Student: The target is guanylate kinase from a Gammaproteobacteria bacterium.

Target sequence: MNSKSKRSGRLFVISAPSGAGKTSLVNALLRADRSLIASISHTTRPKREGEKEGEHYYFCDRANFVAMQSKSAFLEHACVFGHLYGTSAESVDAHLSKGLDVVLEIDWQGARKVREKEPSVTSIFVLPPSRSALVERLLARGKDSSEEIQRRTNLAVDEISHFDEFDYVLVNDDFDEALVELTNIISSVRNGKLLPKSQVADLVARLLSDKSRFE

Starting nanobody, numbered sequentially: QVQLVESGGGPVEAGGSLRLSCAASGRTAAILAMAWFRQAPGKEREFLSVLDWNTDTTSIADSVKGRFTMSRDPAKITVYLQMNGLKPEDTAVYYCAAIRDADDFYYSDESEYIDWGQGTQVTVSS

In silico complex, binder last:
């Protein structure tokens, strides 16, 4: 019998397009739920001012990252904007073995890889309430050019097209309501209950449509 | 929206100390980080310090390291900037700011901050 058969914690994946407010929701969830912990990723991107080793990321160079890959140390890894990101399999297993539930905040590609390796994972996708809300949230972050906003919007639309790969989809319109919904999903999974999936097909169709169609 | 209100500024003699406070209200559950910036007359706004709301870790800009420290009240949505050994060049308007609803961001880049206080004046006399 392997060590996975003794794990009492549950694994969750939360993904979202840029601008959906996923990180704020996850942080609020973690503050409210002491049985839930976020996995700290490894990354090859340079540490930014204000970040701390072992708190925000484990920062490593590309050679060390690749060495970990060759030893199958990652549950999932991906290249995002030219930098490598990975989730330590050992770290996740250690937390689950202690009875903690673990949240992976990763993109749809990482989520797919985790599902392949951990079929019992619960995956959650966060949608913005409209394309205009998505664009507004991207604009509110400062001085990005219109070209950069369009590029980020297009990437977000592509990410949204993968929504149906996830067990649950929630819409982050009202933050407090979205947080309650997310909390209910976590709680229901812990109790072995399945919640009905949200009816989001019409919203997704509108999110994926060409922006020019609304002029 | 998050509303931020700074206090604790005022006149102080060189070598003195001040403690600035920033109280947050409104949609504070979405806060990812809170930071202090300052703007001296005729200069660009300067990043001073940040506190990550999830990890409680702090970072201080090199220009004020050793003199300024940042902390928060664990019972309230309030952050503090303790300023020691103040110099005339510390004279500025001090701003509190918050990051929310972000996925990938730089703590020291003022464009990442959505919510800003009105600022509090610190004047250091020689």
């Amino acid at each position: 019998m392997n060590s996975k058969s003794k794990r009492s914690g549950r694994l969750f994946v939360i993904s979202a397009p840029s601008g959906a407010g996923k990180t704020s929701l996850v942080n609020a969830l973690l503050r409210a739920d002491r049985s839930l912990i976020a996995s700290i990723s490894h990354t090859t991107r340079p540490k930014r001012e204000g970040e701390k080793e072992g708190e925000h990321y484990y920062f490593c160079d590309r050679a060390n990252f690749v060495a970990m890959q060759s030893k199958s140390a990652f549950l999932e890894h991906a290249c995002v904007f030219g930098h490598l990101y990975g989730t330590s399999a050992e770290s996740v297993d250690a937390h689950l073995s202690k009875g903690l539930d673990v949240v992976l905040e990763i993109d749809w590609q990482g989520a797919r890889k985790v599902r392949e390796k951990e079929p019992s994972v619960t995956s959650i996708f966060v949608l913005p309430p409209s394309r205009s809300a998505l664009v507004e949230r991207l604009l509110a972050r400062g001085k990005d050019s219109s070209e950069e906003i369009q590029r980020r919007t297009n990437l977000a639309v592509d990410e949204i097209s993968h929504f149906d790969e996830f067990d649950y989809v929630l819409v982050n319109d009202d933050f407090d309501e979205a947080l309650v919904e997310l909390t209910n999903i976590i709680s229901s999974v812990r109790n072995g209950k399945l919640l009905p999936k949200s009816q989001v097909a019409d919203l997704v169709a509108r999110l994926l449509s060409d922006k020019s169609r609304f002029e | 929206q998050v509303q931020l209100v700074e206090s604790g500024g005022g006149p102080v003699e060189a070598g003195g100390s001040l403690r600035l406070s920033c109280a947050a209200s409104g949609r504070t559950a979405a806060i990812l980080a809170m930071a202090w910036f300052r703007q001296a007359p005729g200069k660009e706004r300067e990043f001073l310090s940040v506190l990550d709301w999830n990890t409680d870790t702090t970072s201080i800009a090199d220009s004020v390291k050793g003199r300024f420290t940042m902390s928060r009240d664990p019972a309230k949505i309030t952050v503090y900037l303790q300023m020691n050994g103040l110099k005339p060049e510390d004279t500025a308007v001090y701003y509190c700011a918050a990051i929310r609803d972000a996925d990938d961001f730089y703590y020291s880049d003022e464009s990442e901050y959505i919510d800003w206080g009105q600022g509090t004046q610190v004047t250091v006399s020689s």

Tutor: Every structure and effect we discuss comes from a computed prediction, not a measurement.

Student: Does R27W+T57Y outperform the starting design at binding?

Tutor: No, it is predicted to underperform, so the start remains our baseline. The binder's Arg27, in CDR1, only grazes target Phe175, while its Thr57, in CDR2, rests against target Lys52 and Glu55. With bulky aromatics at both positions there is no reliable pose, and neither mutation can be singled out.

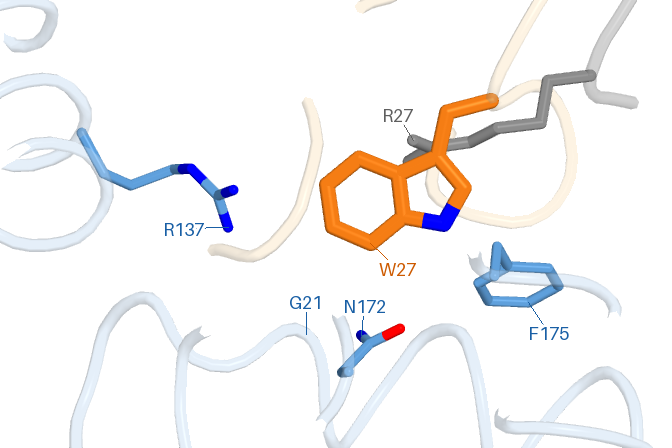
R27W near target Gly21 and Phe175, with the old side chain gray, the new one orange and target residues blue. Only one of the repeated predictions is pictured each time, with dashes for its possible hydrogen bonds; the discussion ignores those that don't recur across predictions.

Student: Is N54L expected to keep, gain or lose binding?

Tutor: It is likely to gain, and becomes the baseline. In CDR2, Asn54 packs against Asn27 on a target helix. Leucine keeps that contact and also reaches target Leu30, which probably suits a nonpolar side chain. The binder's Thr57 also gains a hydrogen bond to target Glu55.

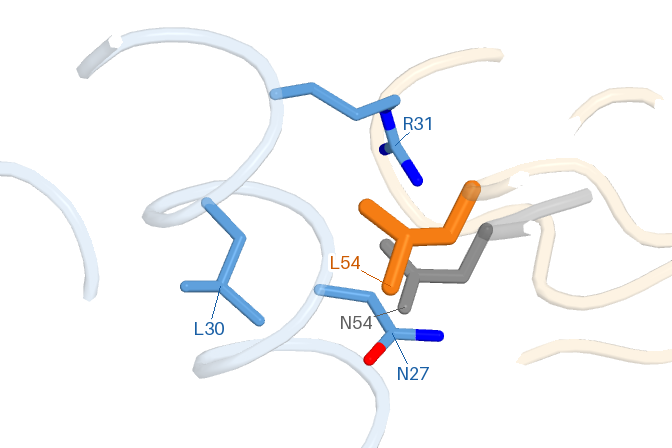
N54L beside target Asn27, Leu30 and Arg31.

Student: What's D104E likely to do to binding?

Tutor: Likely diminish it greatly. Asp104, in CDR3, forms a salt bridge with target Arg48. Glutamate keeps the charge, yet the model cannot place the variant with confidence. Its extra methylene may spoil a close fit.

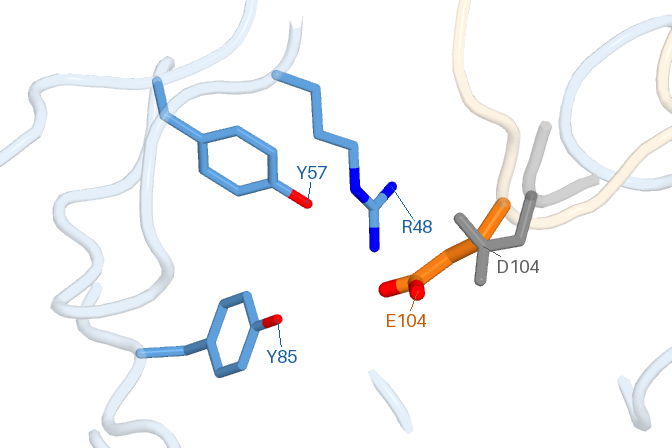
D104E with target Arg48, Tyr57 and Tyr85.

Student: Rank D52E against the baseline: which binds more strongly?

Tutor: The baseline, by prediction. Both acids at this CDR2 position hydrogen-bond to target His56, and glutamate also packs against it. New contacts appear elsewhere, but the binder's Phe47, Thr57 and Phe105 lose contacts with target Glu49, Glu55 and Arg48, respectively. The longer acid may shift the binder against that loop.

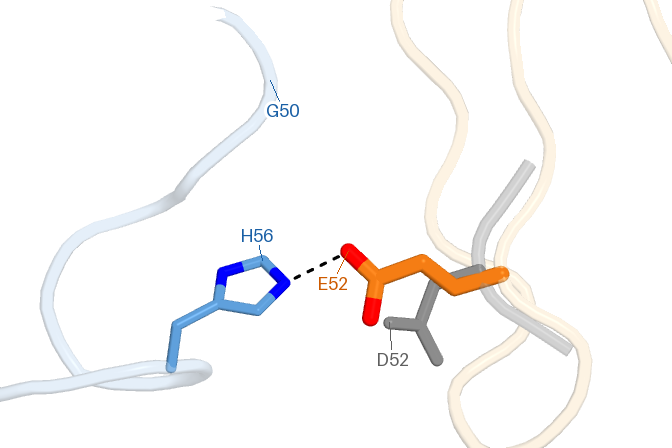
D52E near target Gly50 and His56.

Student: Does D103H favor binding or disfavor it?

Tutor: The prediction strongly disfavors it. Asp103, in CDR3, hydrogen-bonds to the backbone of target Gly19, and histidine leaves no dependable pose. A small carboxylate probably suits this glycine-rich loop better than a larger, mostly neutral ring.

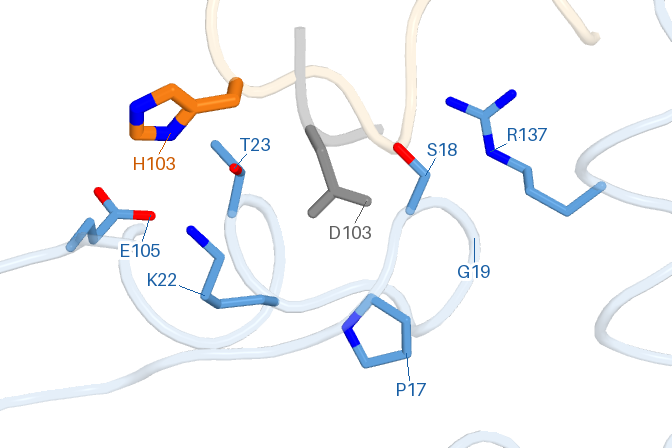
D103H by target Ser18, Gly19 and Lys22.

Student: Is S59N+Y107A neutral as far as binding goes?

Tutor: No, it is predicted to be very detrimental, with no settled pose. Ser59, in CDR2, hydrogen-bonds to the backbone of target Gly50. Tyr107, in CDR3, lies against target Gly50, Glu51 and His56, and hydrogen-bonds to the histidine. Losing that ring could be costly, but so could enlarging the serine.

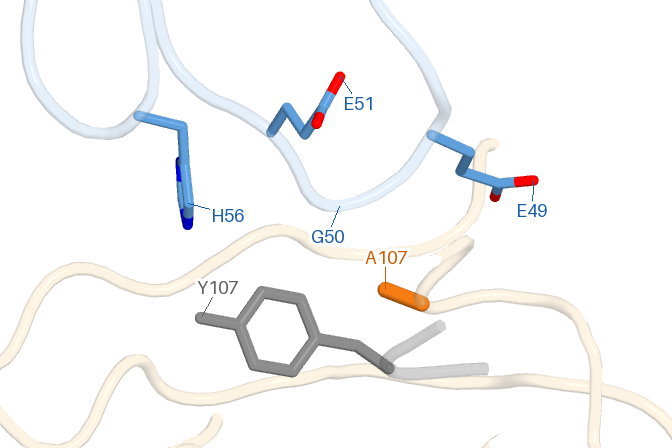
Y107A with target Glu49, Gly50, Glu51 and His56.

Student: Does I31D outperform the baseline?

Tutor: No, it is expected to underperform badly. The binder's Ile31, in CDR1, makes a backbone hydrogen bond to target Arg31, and the variant has no trustworthy pose. Aspartate could make the same bond, so that contact doesn't explain the result. Perhaps the loop needs a nonpolar side chain here.

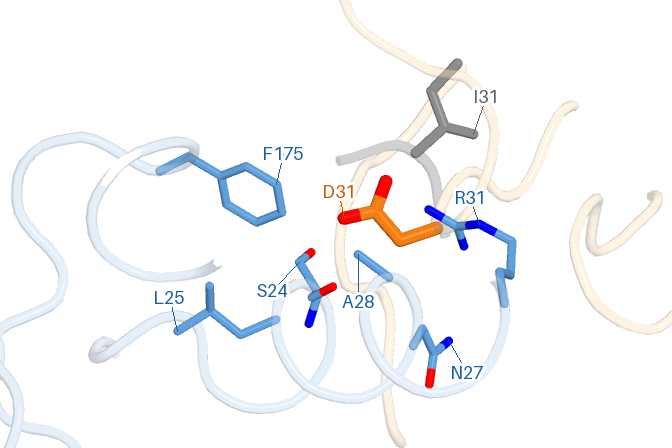
I31D laid onto the earlier design's pose, near target Ala28, Arg31 and Phe175.

Student: Should D101E+Y107Q keep, gain or lose binding?

Tutor: It is likely to lose a great deal, and its placement is uncertain. Asp101, in CDR3, bonds through its backbone to target Ser24. Glutamine can form hydrogen bonds, but lacks the flat ring Tyr107 sets against the target loop. Both tyrosine replacements come with another mutation, so its importance remains an inference.

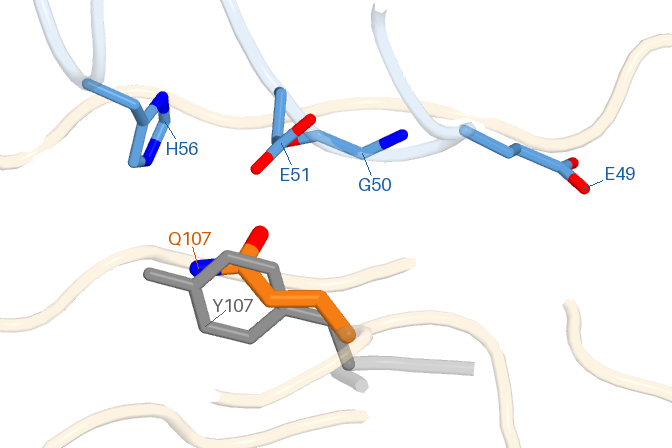
Y107Q beside target Gly50, Glu51 and His56.

Student: What's T57D+D109N likely to do?

Tutor: Likely weaken binding sharply, with no convincing pose. The binder's Thr57 hydrogen-bonds to target Glu55, which an aspartate might repel. Asp109, in CDR3, forms a salt bridge with target Lys143, and asparagine removes the necessary charge. Either could be responsible.

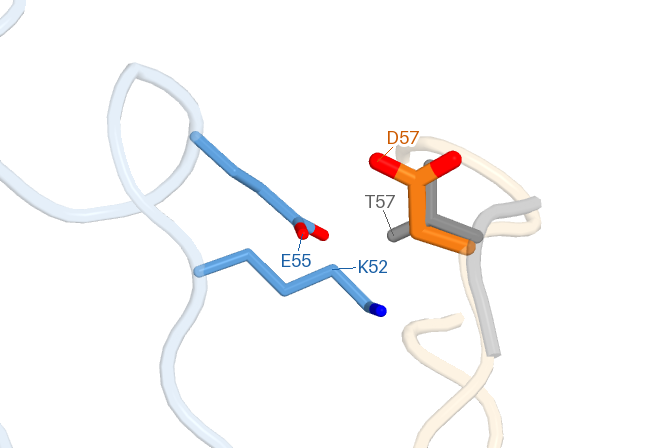
T57D with target Lys52 and Glu55.

Student: Which binds more strongly, S108A or the baseline?

Tutor: The variant appears stronger in the model and becomes the baseline. Ser108, in CDR3, packs against target Glu49 and hydrogen-bonds to it. Alanine keeps only the packing, so the bond seems dispensable, though the contacts don't explain the gain.

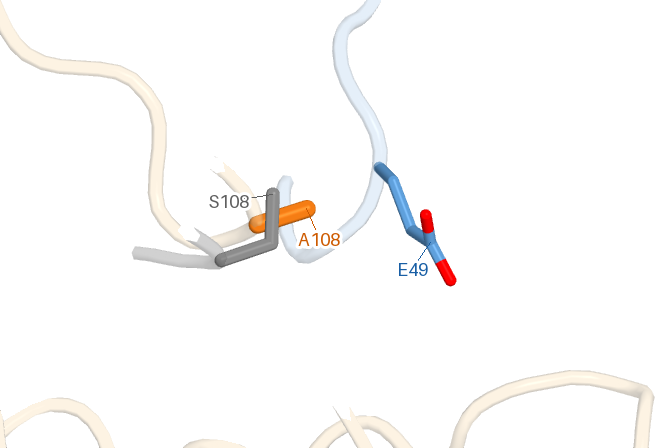
S108A next to target Glu49.

Student: Does Y106D+S111Q+E112D favor binding or disfavor it?

Tutor: It is predicted to favor binding, and all three CDR3 mutations carry forward. Asp106 packs against target Arg48 as the tyrosine does. Gln111 rests on target Lys143, which serine hardly reaches. Glu112 forms a salt bridge with that lysine, whereas Asp112 pairs with both it and target Arg141. The binder's Asp109 also pairs with Lys143, and its Leu54 meets target Arg31. Acids plausibly suit this basic patch, but the credit is shared.

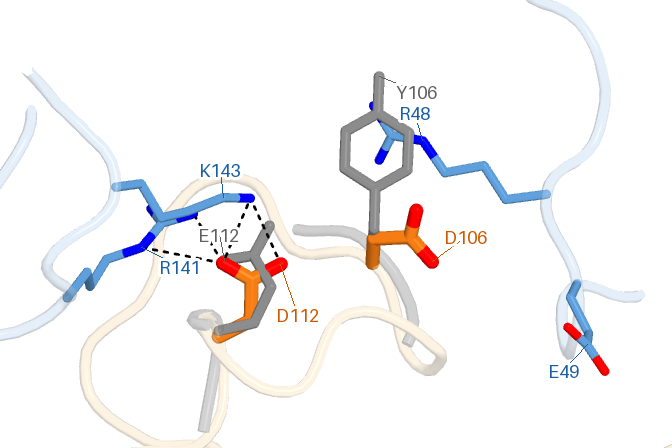
E112D and Y106D with target Arg48, Arg141 and Lys143.

Student: Is T57Y+D112E a neutral change?

Tutor: No, the prediction is much worse. The binder's Tyr57 touches target Lys52 but gives up threonine's packing and hydrogen bond with target Glu55. Its neighbors Thr58 and Ser59 lose their hydrogen bonds to target Lys52 and Gly50. Glu112 keeps both salt bridges, though it no longer packs on target Lys143. That makes the tyrosine the likelier cause, without isolating it.

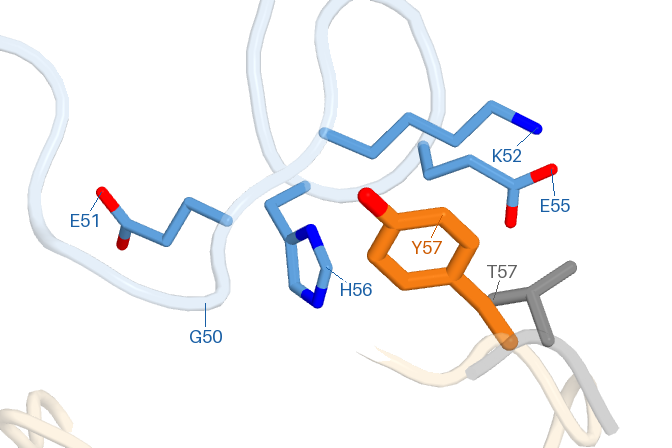
T57Y near target Gly50, Lys52 and Glu55.

Student: Does D52H+T55N outperform the baseline?

Tutor: Yes, it is predicted to, and becomes the baseline. In CDR2, His52 trades aspartate's hydrogen bond with target His56 for one to the backbone of target Gly50, and packs against target Lys52 and His56. Asn55 hydrogen-bonds to target Glu55, which threonine only brushes. Target Arg31 also gains a backbone hydrogen bond with the binder's Trp53 and a salt bridge with its Asp56.

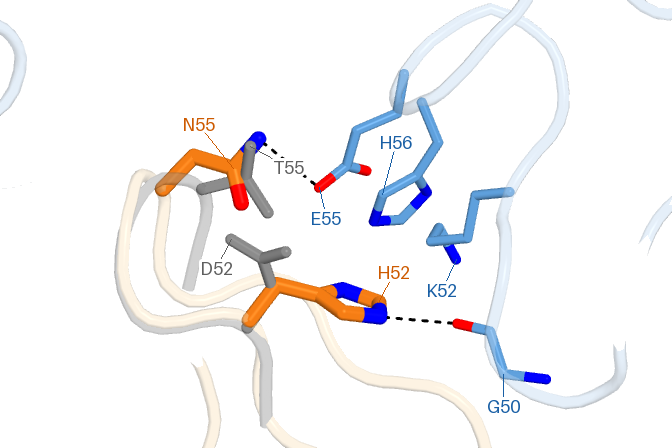
D52H and T55N with target Gly50, Lys52, Glu55 and His56.

Student: Is H52D expected to keep, gain or lose binding?

Tutor: It is likely to lose, so histidine stays. Aspartate recovers the bond to target His56 but gives up the ring's contacts. The binder's Asn55 loses its hydrogen bond, Asp56 its salt bridge, and Tyr107 its contact with target Glu51. Histidine therefore seems to matter in its own right, perhaps by filling this spot without putting an acid near the target's glutamates.

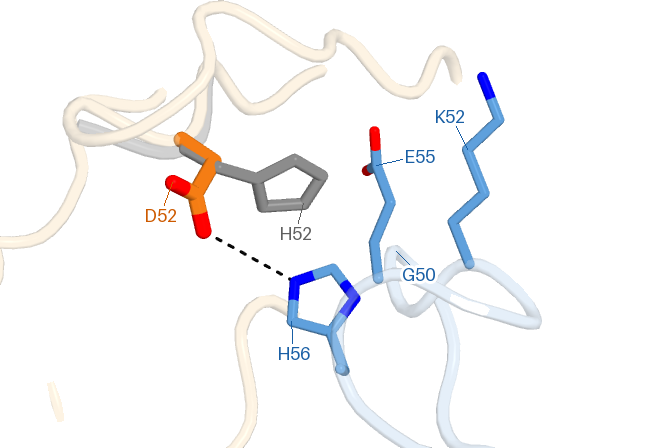
H52D beside target Gly50, Lys52 and His56.

Student: Which design is best overall?

Tutor: The one carrying D52H+N54L+T55N+Y106D+S108A+S111Q+E112D. It has a confidently modelled interface and is predicted to bind far better than the start.

Final sequence: QVQLVESGGGPVEAGGSLRLSCAASGRTAAILAMAWFRQAPGKEREFLSVLHWLNDTTSIADSVKGRFTMSRDPAKITVYLQMNGLKPEDTAVYYCAAIRDADDFDYADEQDYIDWGQGTQVTVSS

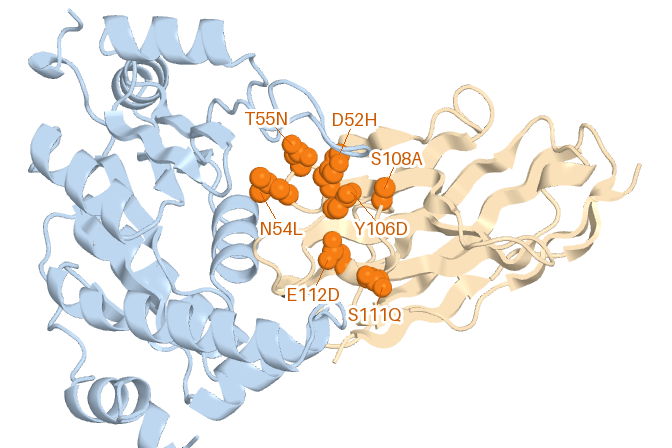
The final complex, with the target pale blue, the binder pale orange and side chains that differ from the start as orange spheres.

Student: What does this target want from a binder?

Tutor: The predictions favor an acidic CDR3, with Asp104 at target Arg48, Asp103 at target Ser18 and Gly19, and Asp109 and Asp112 at the patch formed by target Arg141 and Lys143.

Along the target loop from Glu49 to His56, they favor the rings of the binder's His52 and Tyr107, compact hydrogen-bonding residues at positions 55, 57 and 59, and alanine at 108. Several of these preferences rest on combined mutations. Against the target helix carrying Leu30, they favor the binder's nonpolar Leu54, with Ile31 retained in CDR1.

They argue against lengthening the binder's Asp104, replacing Asp103 with histidine, or placing an acid at 31 or 52, and more tentatively against bulk or negative charge at 57. Even keeping the charge is no guarantee here, since side-chain length appears to matter too.